# Fitting an antibody to a helix-turn-helix surface

How does an antibody hold a surface that water already solvates well? The site on this Leuconostoc helix-turn-helix transcriptional regulator mixes charged, polar and hydrophobic groups, and burying a polar group is costly unless a partner replaces the lost water.

Target: MLDQTHYRQMTDEQLKQVTGGHQLPKNLLTLRTGAQLSRRALAEKLNVCTSTIARYEEGKRVPDVDLIIQMAALFNTTCDRMLK

Starting antibody Fv: VH: QVQLVESGGGVVRPGRSLRLSCAASGFTFSSYPMNWVRQAPGKGLEWVAYINRNGGPKYYRDSVKGRFTISRDDSKNTLYLQMNSLRTEDTAVYYCAREGVDGIGLPYVPQGMDVWGLGTTVTVSS VL: DIVMTQSPLSLSVTPGEPASISCRSSQSLGDGDPFTQLDWYLQKPGHSPQLLIYLVSKRFSGVPDRFSGSGSGTEYTLKISRVEAEDVGVYYCMQSANDTSTFGQGTKLEIK

Computed backbone of the complex, before any changes:
């Protein structure tokens, strides 16, 4: 079950932060390895290609809002913590 | 008792099609990602295609993309490789291989290709 | 595709002596990532391949502790501390760090 508090905390300011400077690549790497997942295993959980996870962690692509929400739910954390 | 048995190999002319099958037994097939790996005569191993469990992503080596389709039927414990527009360079022994996994949820630890079949031979010649 | 380059391509070893096989990737498979999918396989003459090492350094079940794997980034190594006659065959590294997987060319190990 998704944490509706996390889902509802994605404000306009947070959405602007996704397009600007943020720490998502580093935070995603930390969360993924802390959960003992390979990139391919995380890609399976999020239903994306493995190269997509690689690009997120390398800072070459930014996940869309829906995927950030899914990641926060998967890692039992908040969108804010994923961005800062 | 864990076993993979490939079938469907044969001799065909370039441009034709073949469908390979891999029958799995002795384990819960639907819980494992699957691969096809080939080996041309006297050559090294070459990965061909991957299919995740649960109908997740499929991946292909560039040289077969658009010509080959990997699929699975979990109700029949069978992996497939549909090979269209075959070329002479597709000549090889084709192996079916299971990707080992430790854990179904989190954590998830992939273990490489831990079970292999004996292979089925595909020869593409004029 | 990530190209995997093995060195040496052929290795002749006196029984009881160590052996080392390297594998270089055309791009990093991951820095600081303990879950890098880099595997080592052995194909004995006349047999299907068998898994030796997964996740860079994890020995597969039943693999003797004389086999060890290491590496990061673009450089990976398989070591055999004391080669035995049963170790004869062709060794392959394989990466699965991105969408496609790629084997190295193989290293043939023979006994002197």
């Amino acid at each position: 079950m998704l944490d509706q508090t996390h889902y509802r905390q994605m404000t306009d300011e947070q959405l602007k932060q996704v397009t600007g400077g943020h720490q998502l690549p580093k935070n995603l790497l930390t969360l993924r390895t802390g959960a003992q997942l390979s990139r391919r295993a995380l890609a399976e959980k999020l239903n994306v290609c493995t190269s997509t996870i690689a690009r997120y962690e390398e800072g070459k692509r930014v996940p869309d809002v829906d995927l950030i929400i899914q990641m926060a739910a998967l890692f039992n954390t908040t969108c804010d913590r994923m961005l800062k | 008792q864990v076993q993979l048995v490939e079938s469907g190999g044969g001799v065909v002319r370039p441009g034709r099609s073949l469908r390979l099958s891999c029958a799995a037994s002795g384990f819960t097939f639907s819980s494992y990602p699957m691969n096809w790996v080939r080996q041309a005569p006297g050559k090294g191993l070459e990965w061909v295609a991957y299919i995740n469990r649960n109908g997740g992503p499929k991946y292909y080596r560039d040289s077969v993309k658009g010509r080959f389709t990997i699929s699975r039927d979990d109700s029949k414990n069978t992996l497939y490789l549909q090979m269209n527009s075959l070329r002479t360079e597709d000549t090889a022994v084709y192996y079916c291989a299971r990707e080992g996994v430790d854990g179904i949820g989190l954590p998830y630890v992939p273990q490489g290709m831990d079970v292999w079949g004996l292979g089925t031979t595909v020869t593409v010649s004029s | 595709d990530i190209v995997m380059t093995q060195s040496p391509l052929s290795l002749s070893v006196t029984p009881g002596e160590p052996a080392s096989i390297s594998c270089r990737s055309s791009q990093s498979l991951g820095d600081g990532d303990p879950f890098t999918q880099l595997d080592w396989y052995l194909q004995k003459p006349g047999h299907s391949p068998q898994l030796l090492i997964y996740l860079v350094s994890k020995r597969f079940s039943g693999v003797p502790d004389r086999f060890s794997g290491s590496g990061s980034g673009t450089e990976y190594t398989l070591k055999i501390s004391r080669v035995e006659a049963e170790d004869v065959g062709v060794y392959y590294c394989m990466q699965s760090a991105n969408d496609t997987s790629t084997f190295g060319q193989g290293t043939k190990l023979e006994i002197k």

All structures and outcomes here are computed predictions, not measurements. Binder residues carry HC or LC for heavy or light chain, each numbered sequentially; unprefixed residues are the target's. Each variant is made from the best design so far, the incumbent, and compared with it.

## Around Glu44 and Arg40

Where does the variant with HC N52K and HC N54L stand against the starting design?

Result: Far behind in predicted binding. HC Asn52 originally rests against Glu44, which HC Asn54 grazes. Lysine might seem to suit that acid, but no reliable pose emerges to show what either edit does.

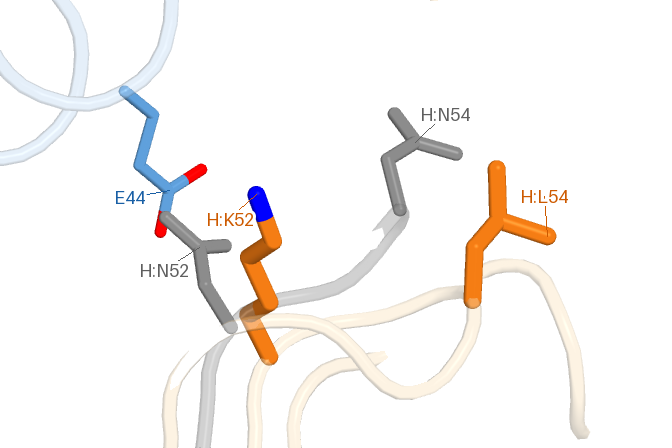
HC N52K and HC N54L near Glu44, with old side chains gray, new ones orange and target residues blue. Each close-up shows one of several predicted models, with close polar atoms joined by dashes; the text goes by what most predictions agree on, which may be fewer bonds.

Would HC N52R with LC D99Y strengthen the grip?

Result: No, the predicted grip weakens greatly. LC Asp99 hydrogen-bonds to Ser51 and the backbones of Thr50 and Ser51. Both replacements are bulkier and may crowd polar contacts, though the pose is too uncertain to tell.

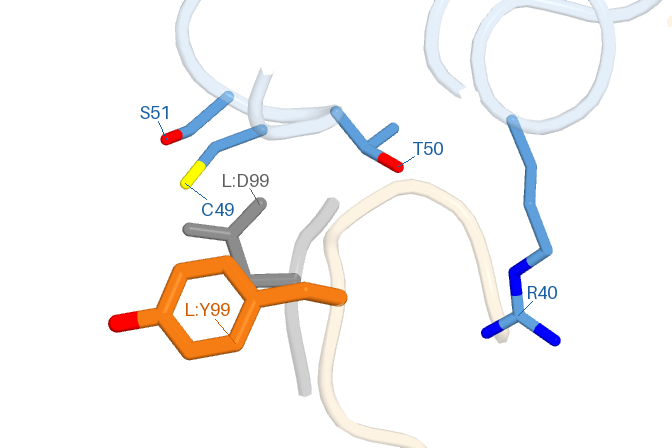
LC D99Y beside Arg40, Cys49, Thr50 and Ser51.

Would HC P33A with LC T100P be a gain or a loss?

Result: A predicted loss. HC Pro33 has no stable contact, LC Thr100 only brushes Arg40, and the variant cannot be placed reliably. Removing and adding prolines may disturb loop shape.

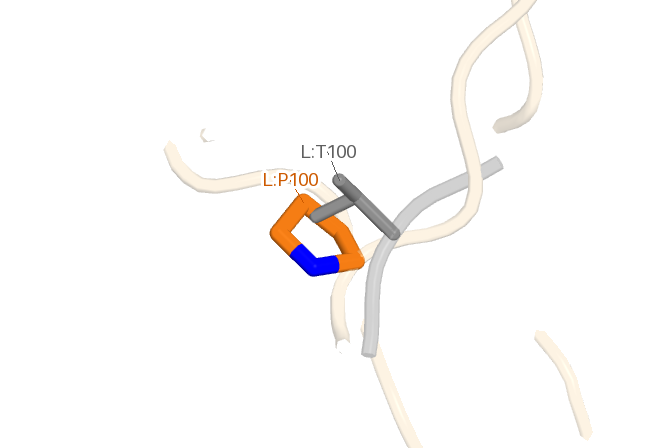
LC T100P, with no target residue close enough to draw.

Is the variant with HC G105S and LC S96A likely to gain or lose affinity?

Result: Likely neither; predicted affinity holds, and the incumbent stays. HC position 105 loses a faint touch on Lys45, LC position 96 still skims Arg40, and HC Tyr59 leaves Arg40.

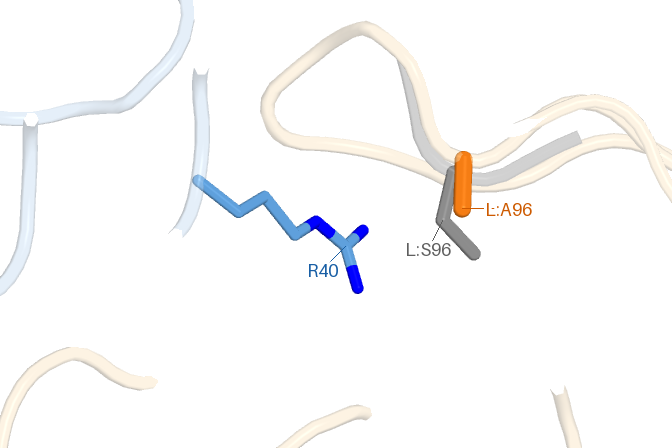
LC S96A beside Arg40.

If HC Q111Y, LC Q37D and LC S96A were made, would binding suffer?

Result: No, predicted binding improves greatly, and this becomes the incumbent. LC Asp37 keeps glutamine's hydrogen bond to Ser38 and now meets Arg40, plausibly complementing its charge. LC Ala96 settles against Arg40, bonding through its own backbone, while HC Tyr111 makes no stable contact. Elsewhere, HC Pro57 reaches Asn47 and Val48, and HC Arg53 loses its Glu44 salt bridge. No single edit can claim the gain.

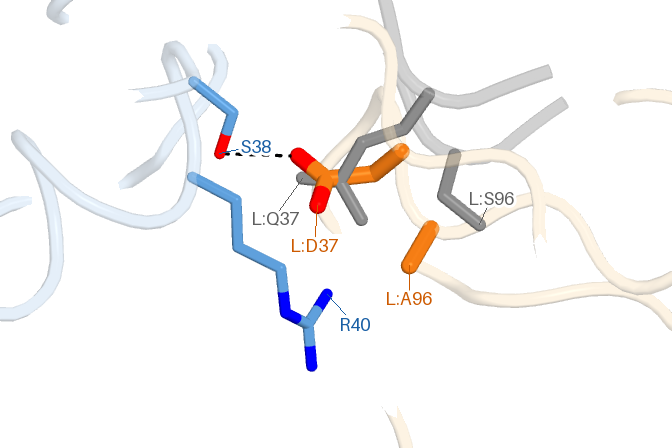
LC Q37D and LC S96A beside Ser38 and Arg40.

## From Leu37 to Ser51

How do HC G56A and LC D99T affect recognition?

Result: Predicted recognition suffers badly. HC Gly56 only grazes Asn47, whereas LC Asp99 bonds to Thr50 and Ser51. No dependable pose remains; branched, neutral threonine may substitute poorly for a carboxylate.

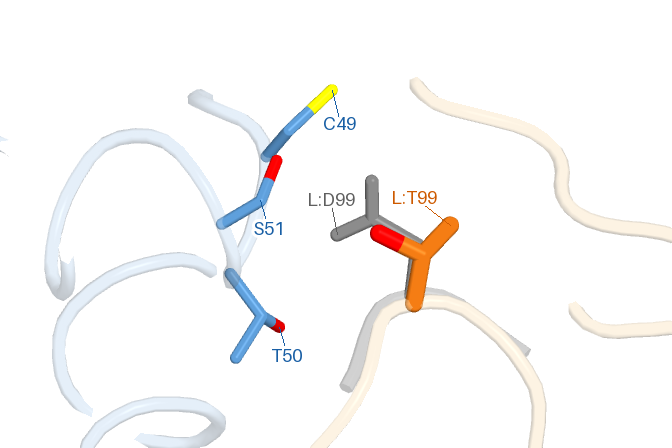
LC D99T beside Cys49, Thr50 and Ser51.

Where does the variant with HC D102P and HC G105S stand?

Result: Ahead in predicted binding, so it becomes the incumbent. Where aspartate has no lasting contact, HC Pro102 lies against Leu37 and Ala41, its backbone bonding to Lys45. HC Ser105 stays uninvolved, and HC Arg53 regains its salt bridge. Proline's nonpolar ring plausibly suits this patch, though its effect is not isolated.

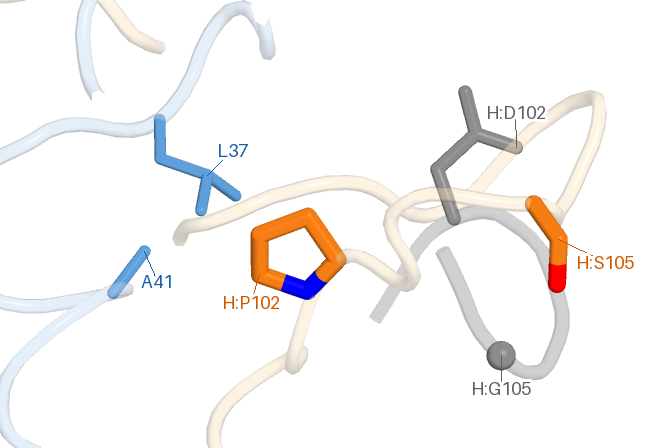
HC D102P and HC G105S with Leu37 and Ala41, the old binder overlaid on the new pose.

Would HC P57R, HC G103R and LC A96E strengthen the grip?

Result: No, the modelled grip weakens. HC Arg57 gains a Glu44 salt bridge and hydrogen bonds to Asn47 and Val48, but loses proline's Cys49 contact. HC Arg103 finds no partner, and LC Glu96 loses the backbone bond to Arg40. The new polar contacts apparently fail to repay the losses.

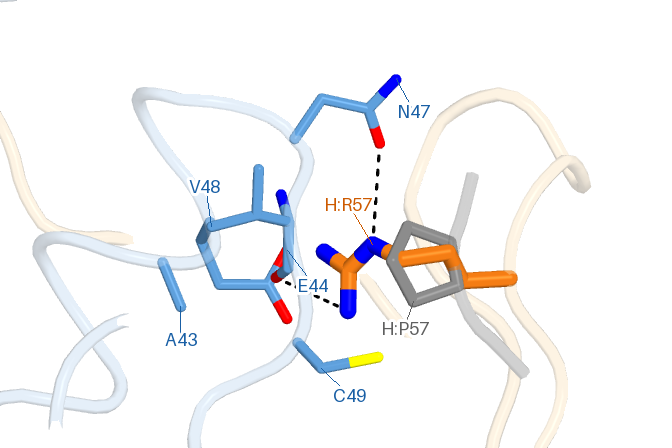
HC P57R beside Glu44, Asn47, Val48 and Cys49.

Would LC D37P with LC D99Y be a gain or a loss?

Result: A large predicted loss. The edits remove the carboxylates that bond to Ser38 and to Thr50 and Ser51. That is a plausible cause, but there is no trustworthy pose to confirm it.

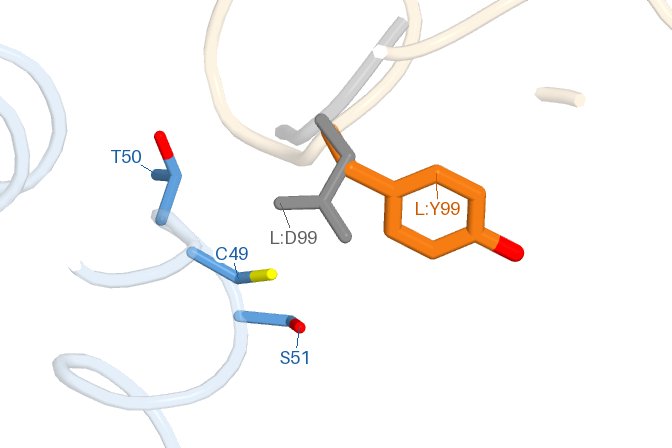
LC D99Y beside Cys49, Thr50 and Ser51.

## Ser38, Glu44 and the Asn47 turn

Are HC G56T and LC D37E likely to raise or lower affinity?

Result: Likely neither; computed affinity holds, and the incumbent stays. HC Thr56 skims Asn47 as glycine does. LC Glu37 keeps the Ser38 bond and Arg40 contact, suggesting room for a longer acid.

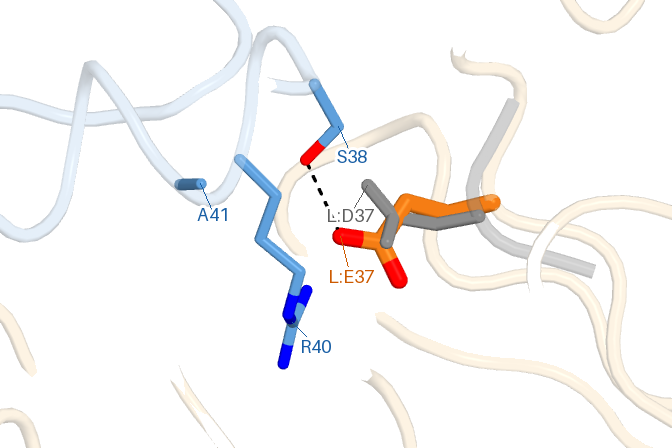
LC D37E beside Ser38, Arg40 and Ala41.

If HC R53S, LC D37T and LC L55D were made, would binding suffer?

Result: Yes, predicted binding suffers. HC Ser53 trades the Glu44 salt bridge for hydrogen bonds, LC Thr37 scarcely reaches Ser38 or Arg40, and LC position 55 stays marginal. Poorer charge pairing may be responsible.

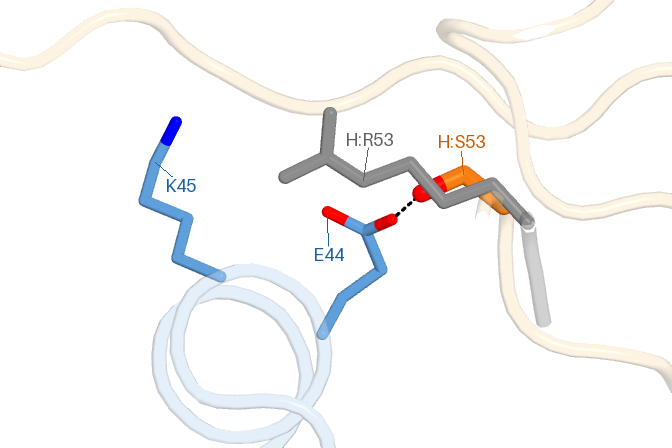
HC R53S beside Glu44 and Lys45.

What do HC P57I, HC P102D and LC D37Q do to recognition?

Result: Modelled recognition falls sharply. The pose shifts: HC Ile57 misses Cys49, HC Asp102 loses proline's contacts, and LC Gln37 keeps Ser38 but releases Arg40. Any of these could contribute.

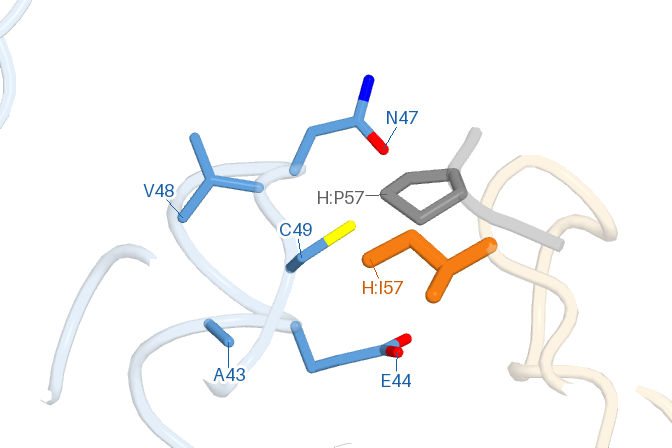
HC P57I beside Glu44, Asn47, Val48 and Cys49.

## The CDR3 loops and their neighbours

Where does the variant with HC G56A and LC D99S stand?

Result: Behind the incumbent in predicted binding. HC Ala56 still just brushes Asn47, while LC Ser99 loses aspartate's bonds to Thr50 and Ser51. Serine probably lacks the necessary reach or charge.

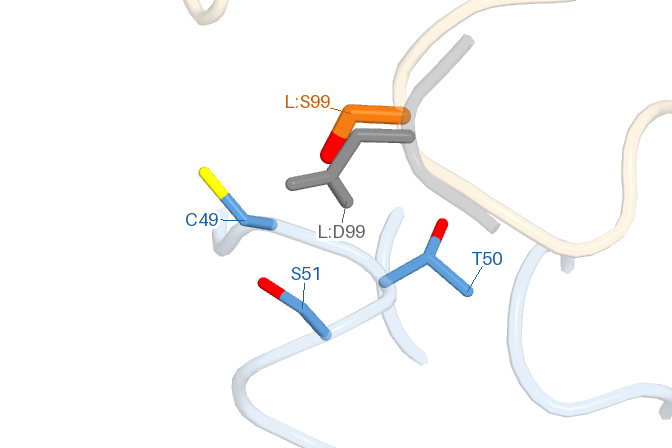
LC D99S beside Cys49, Thr50 and Ser51.

Would HC G100S with LC N98Q strengthen the grip?

Result: Yes, the predicted grip strengthens, and this becomes the incumbent. HC Ser100, like glycine, has no stable contact, and LC Gln98 keeps the backbone bond to Arg40. Packing against Ala41 passes from HC Pro102 to HC Val101, but the contacts do not clearly explain the gain.

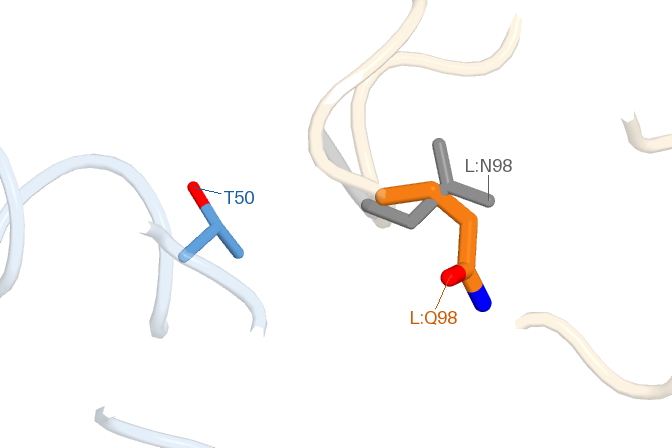
LC N98Q beside Thr50.

Would HC P102D, HC Y111Q and LC F35N be a gain or a loss?

Result: A predicted loss. HC Asp102 retains the backbone bond to Lys45. HC Tyr111 by now bonds to the backbones of Gln36 and Ser38, as does its replacement. LC Asn35 bonds to Thr33's backbone but loses phenylalanine's packing against Thr33 and Ser38. Reduced packing may matter, as may the accompanying loss of HC Arg53's salt bridge.

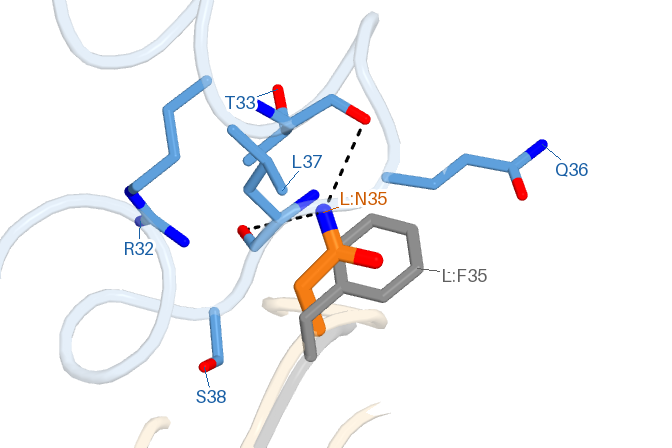
LC F35N beside Thr33, Gln36, Leu37 and Ser38.

Is the variant with HC N52K and LC Q98N likely to gain or lose affinity?

Result: It is predicted to lose a great deal. HC Lys52 gains a Glu44 salt bridge and a bond to Val48's backbone, but forfeits asparagine's bonds to Asn47 and Glu44's backbone. LC Asn98 loses the Arg40 bond, and HC Pro57 leaves Asn47 and Val48. An added charge pair seemingly cannot offset a disrupted network.

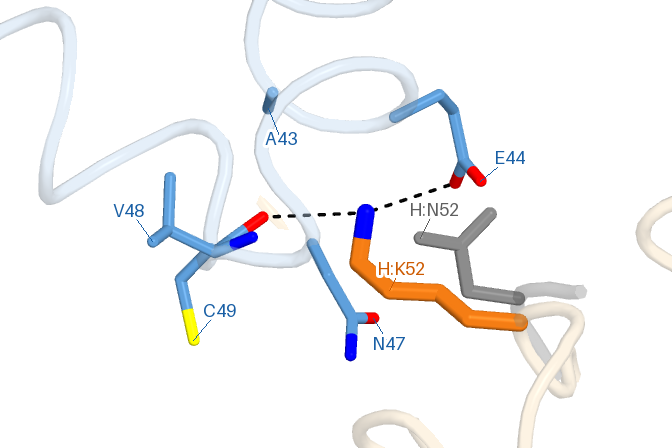
HC N52K beside Glu44, Asn47 and Val48.

If HC Y59V and HC P102Q were made, would binding suffer?

Result: Yes, computed binding suffers. HC Val59, probably too short, loses tyrosine's Cys49 contact and its bond to Thr50's backbone. HC Gln102 loses the Lys45 bond, so either edit could be responsible.

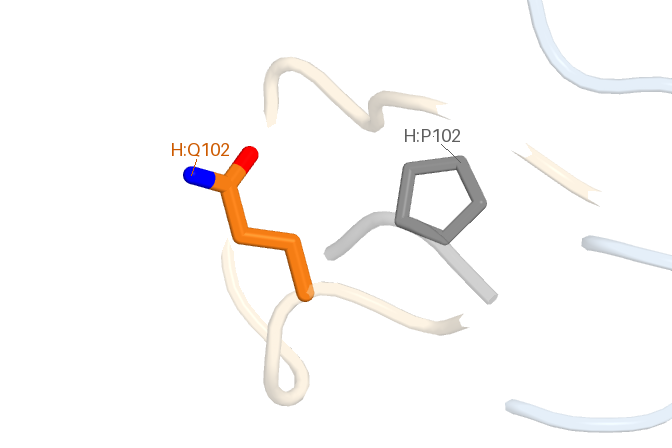
HC P102Q, the old binder overlaid on the new pose, with no target residue close enough to draw.

## The whole interface

The best design is the incumbent established by HC G100S and LC N98Q. It also carries HC D102P, HC G105S, HC Q111Y, LC Q37D and LC S96A, and is predicted to bind far better than the start.

Final design: VH: QVQLVESGGGVVRPGRSLRLSCAASGFTFSSYPMNWVRQAPGKGLEWVAYINRNGGPKYYRDSVKGRFTISRDDSKNTLYLQMNSLRTEDTAVYYCARESVPGISLPYVPYGMDVWGLGTTVTVSS VL: DIVMTQSPLSLSVTPGEPASISCRSSQSLGDGDPFTDLDWYLQKPGHSPQLLIYLVSKRFSGVPDRFSGSGSGTEYTLKISRVEAEDVGVYYCMQAAQDTSTFGQGTKLEIK

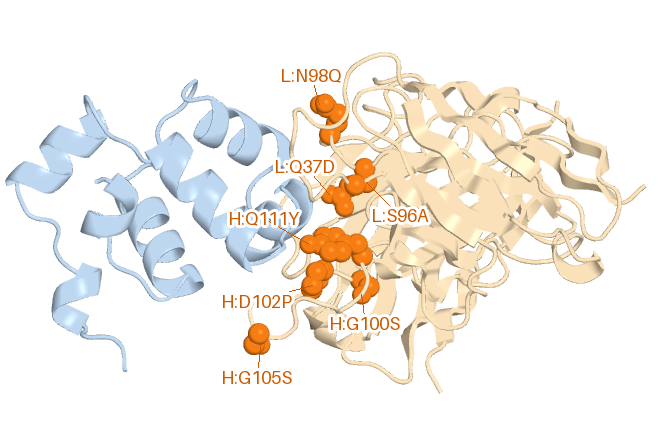
The final complex, with the target pale blue, the binder pale orange and side chains that differ from the start as orange spheres.

What, then, does this target want? Because the edits come in groups, preferences at single positions remain inferences.

The predictions favor acids around Arg40: HC Glu99 forms a salt bridge, and aspartate or glutamate at LC position 37 also holds Ser38. Small LC Ala96 and neutral LC Gln98 bond to Arg40 through their backbones. Further along, they favor LC Asp99 at Thr50 and Ser51, compact HC Asn52 between Glu44 and Asn47, and positive HC Arg53 opposite Glu44.

Around these polar contacts, they favor rings and nonpolar side chains: LC Phe35 over Thr33 and Gln36 to Ser38, HC Pro57 along Asn47 to Cys49, and HC Tyr59 at Cys49. The loop carrying HC Pro102 sets HC Val101 and HC Tyr111 against Ala41, and HC Ile104 against Leu37, Leu74 and Phe75.

They disfavor replacing LC Asp99, removing the acid at LC position 37, and putting long cations at HC positions 52 or 57, where even a new salt bridge accompanies weaker predicted binding.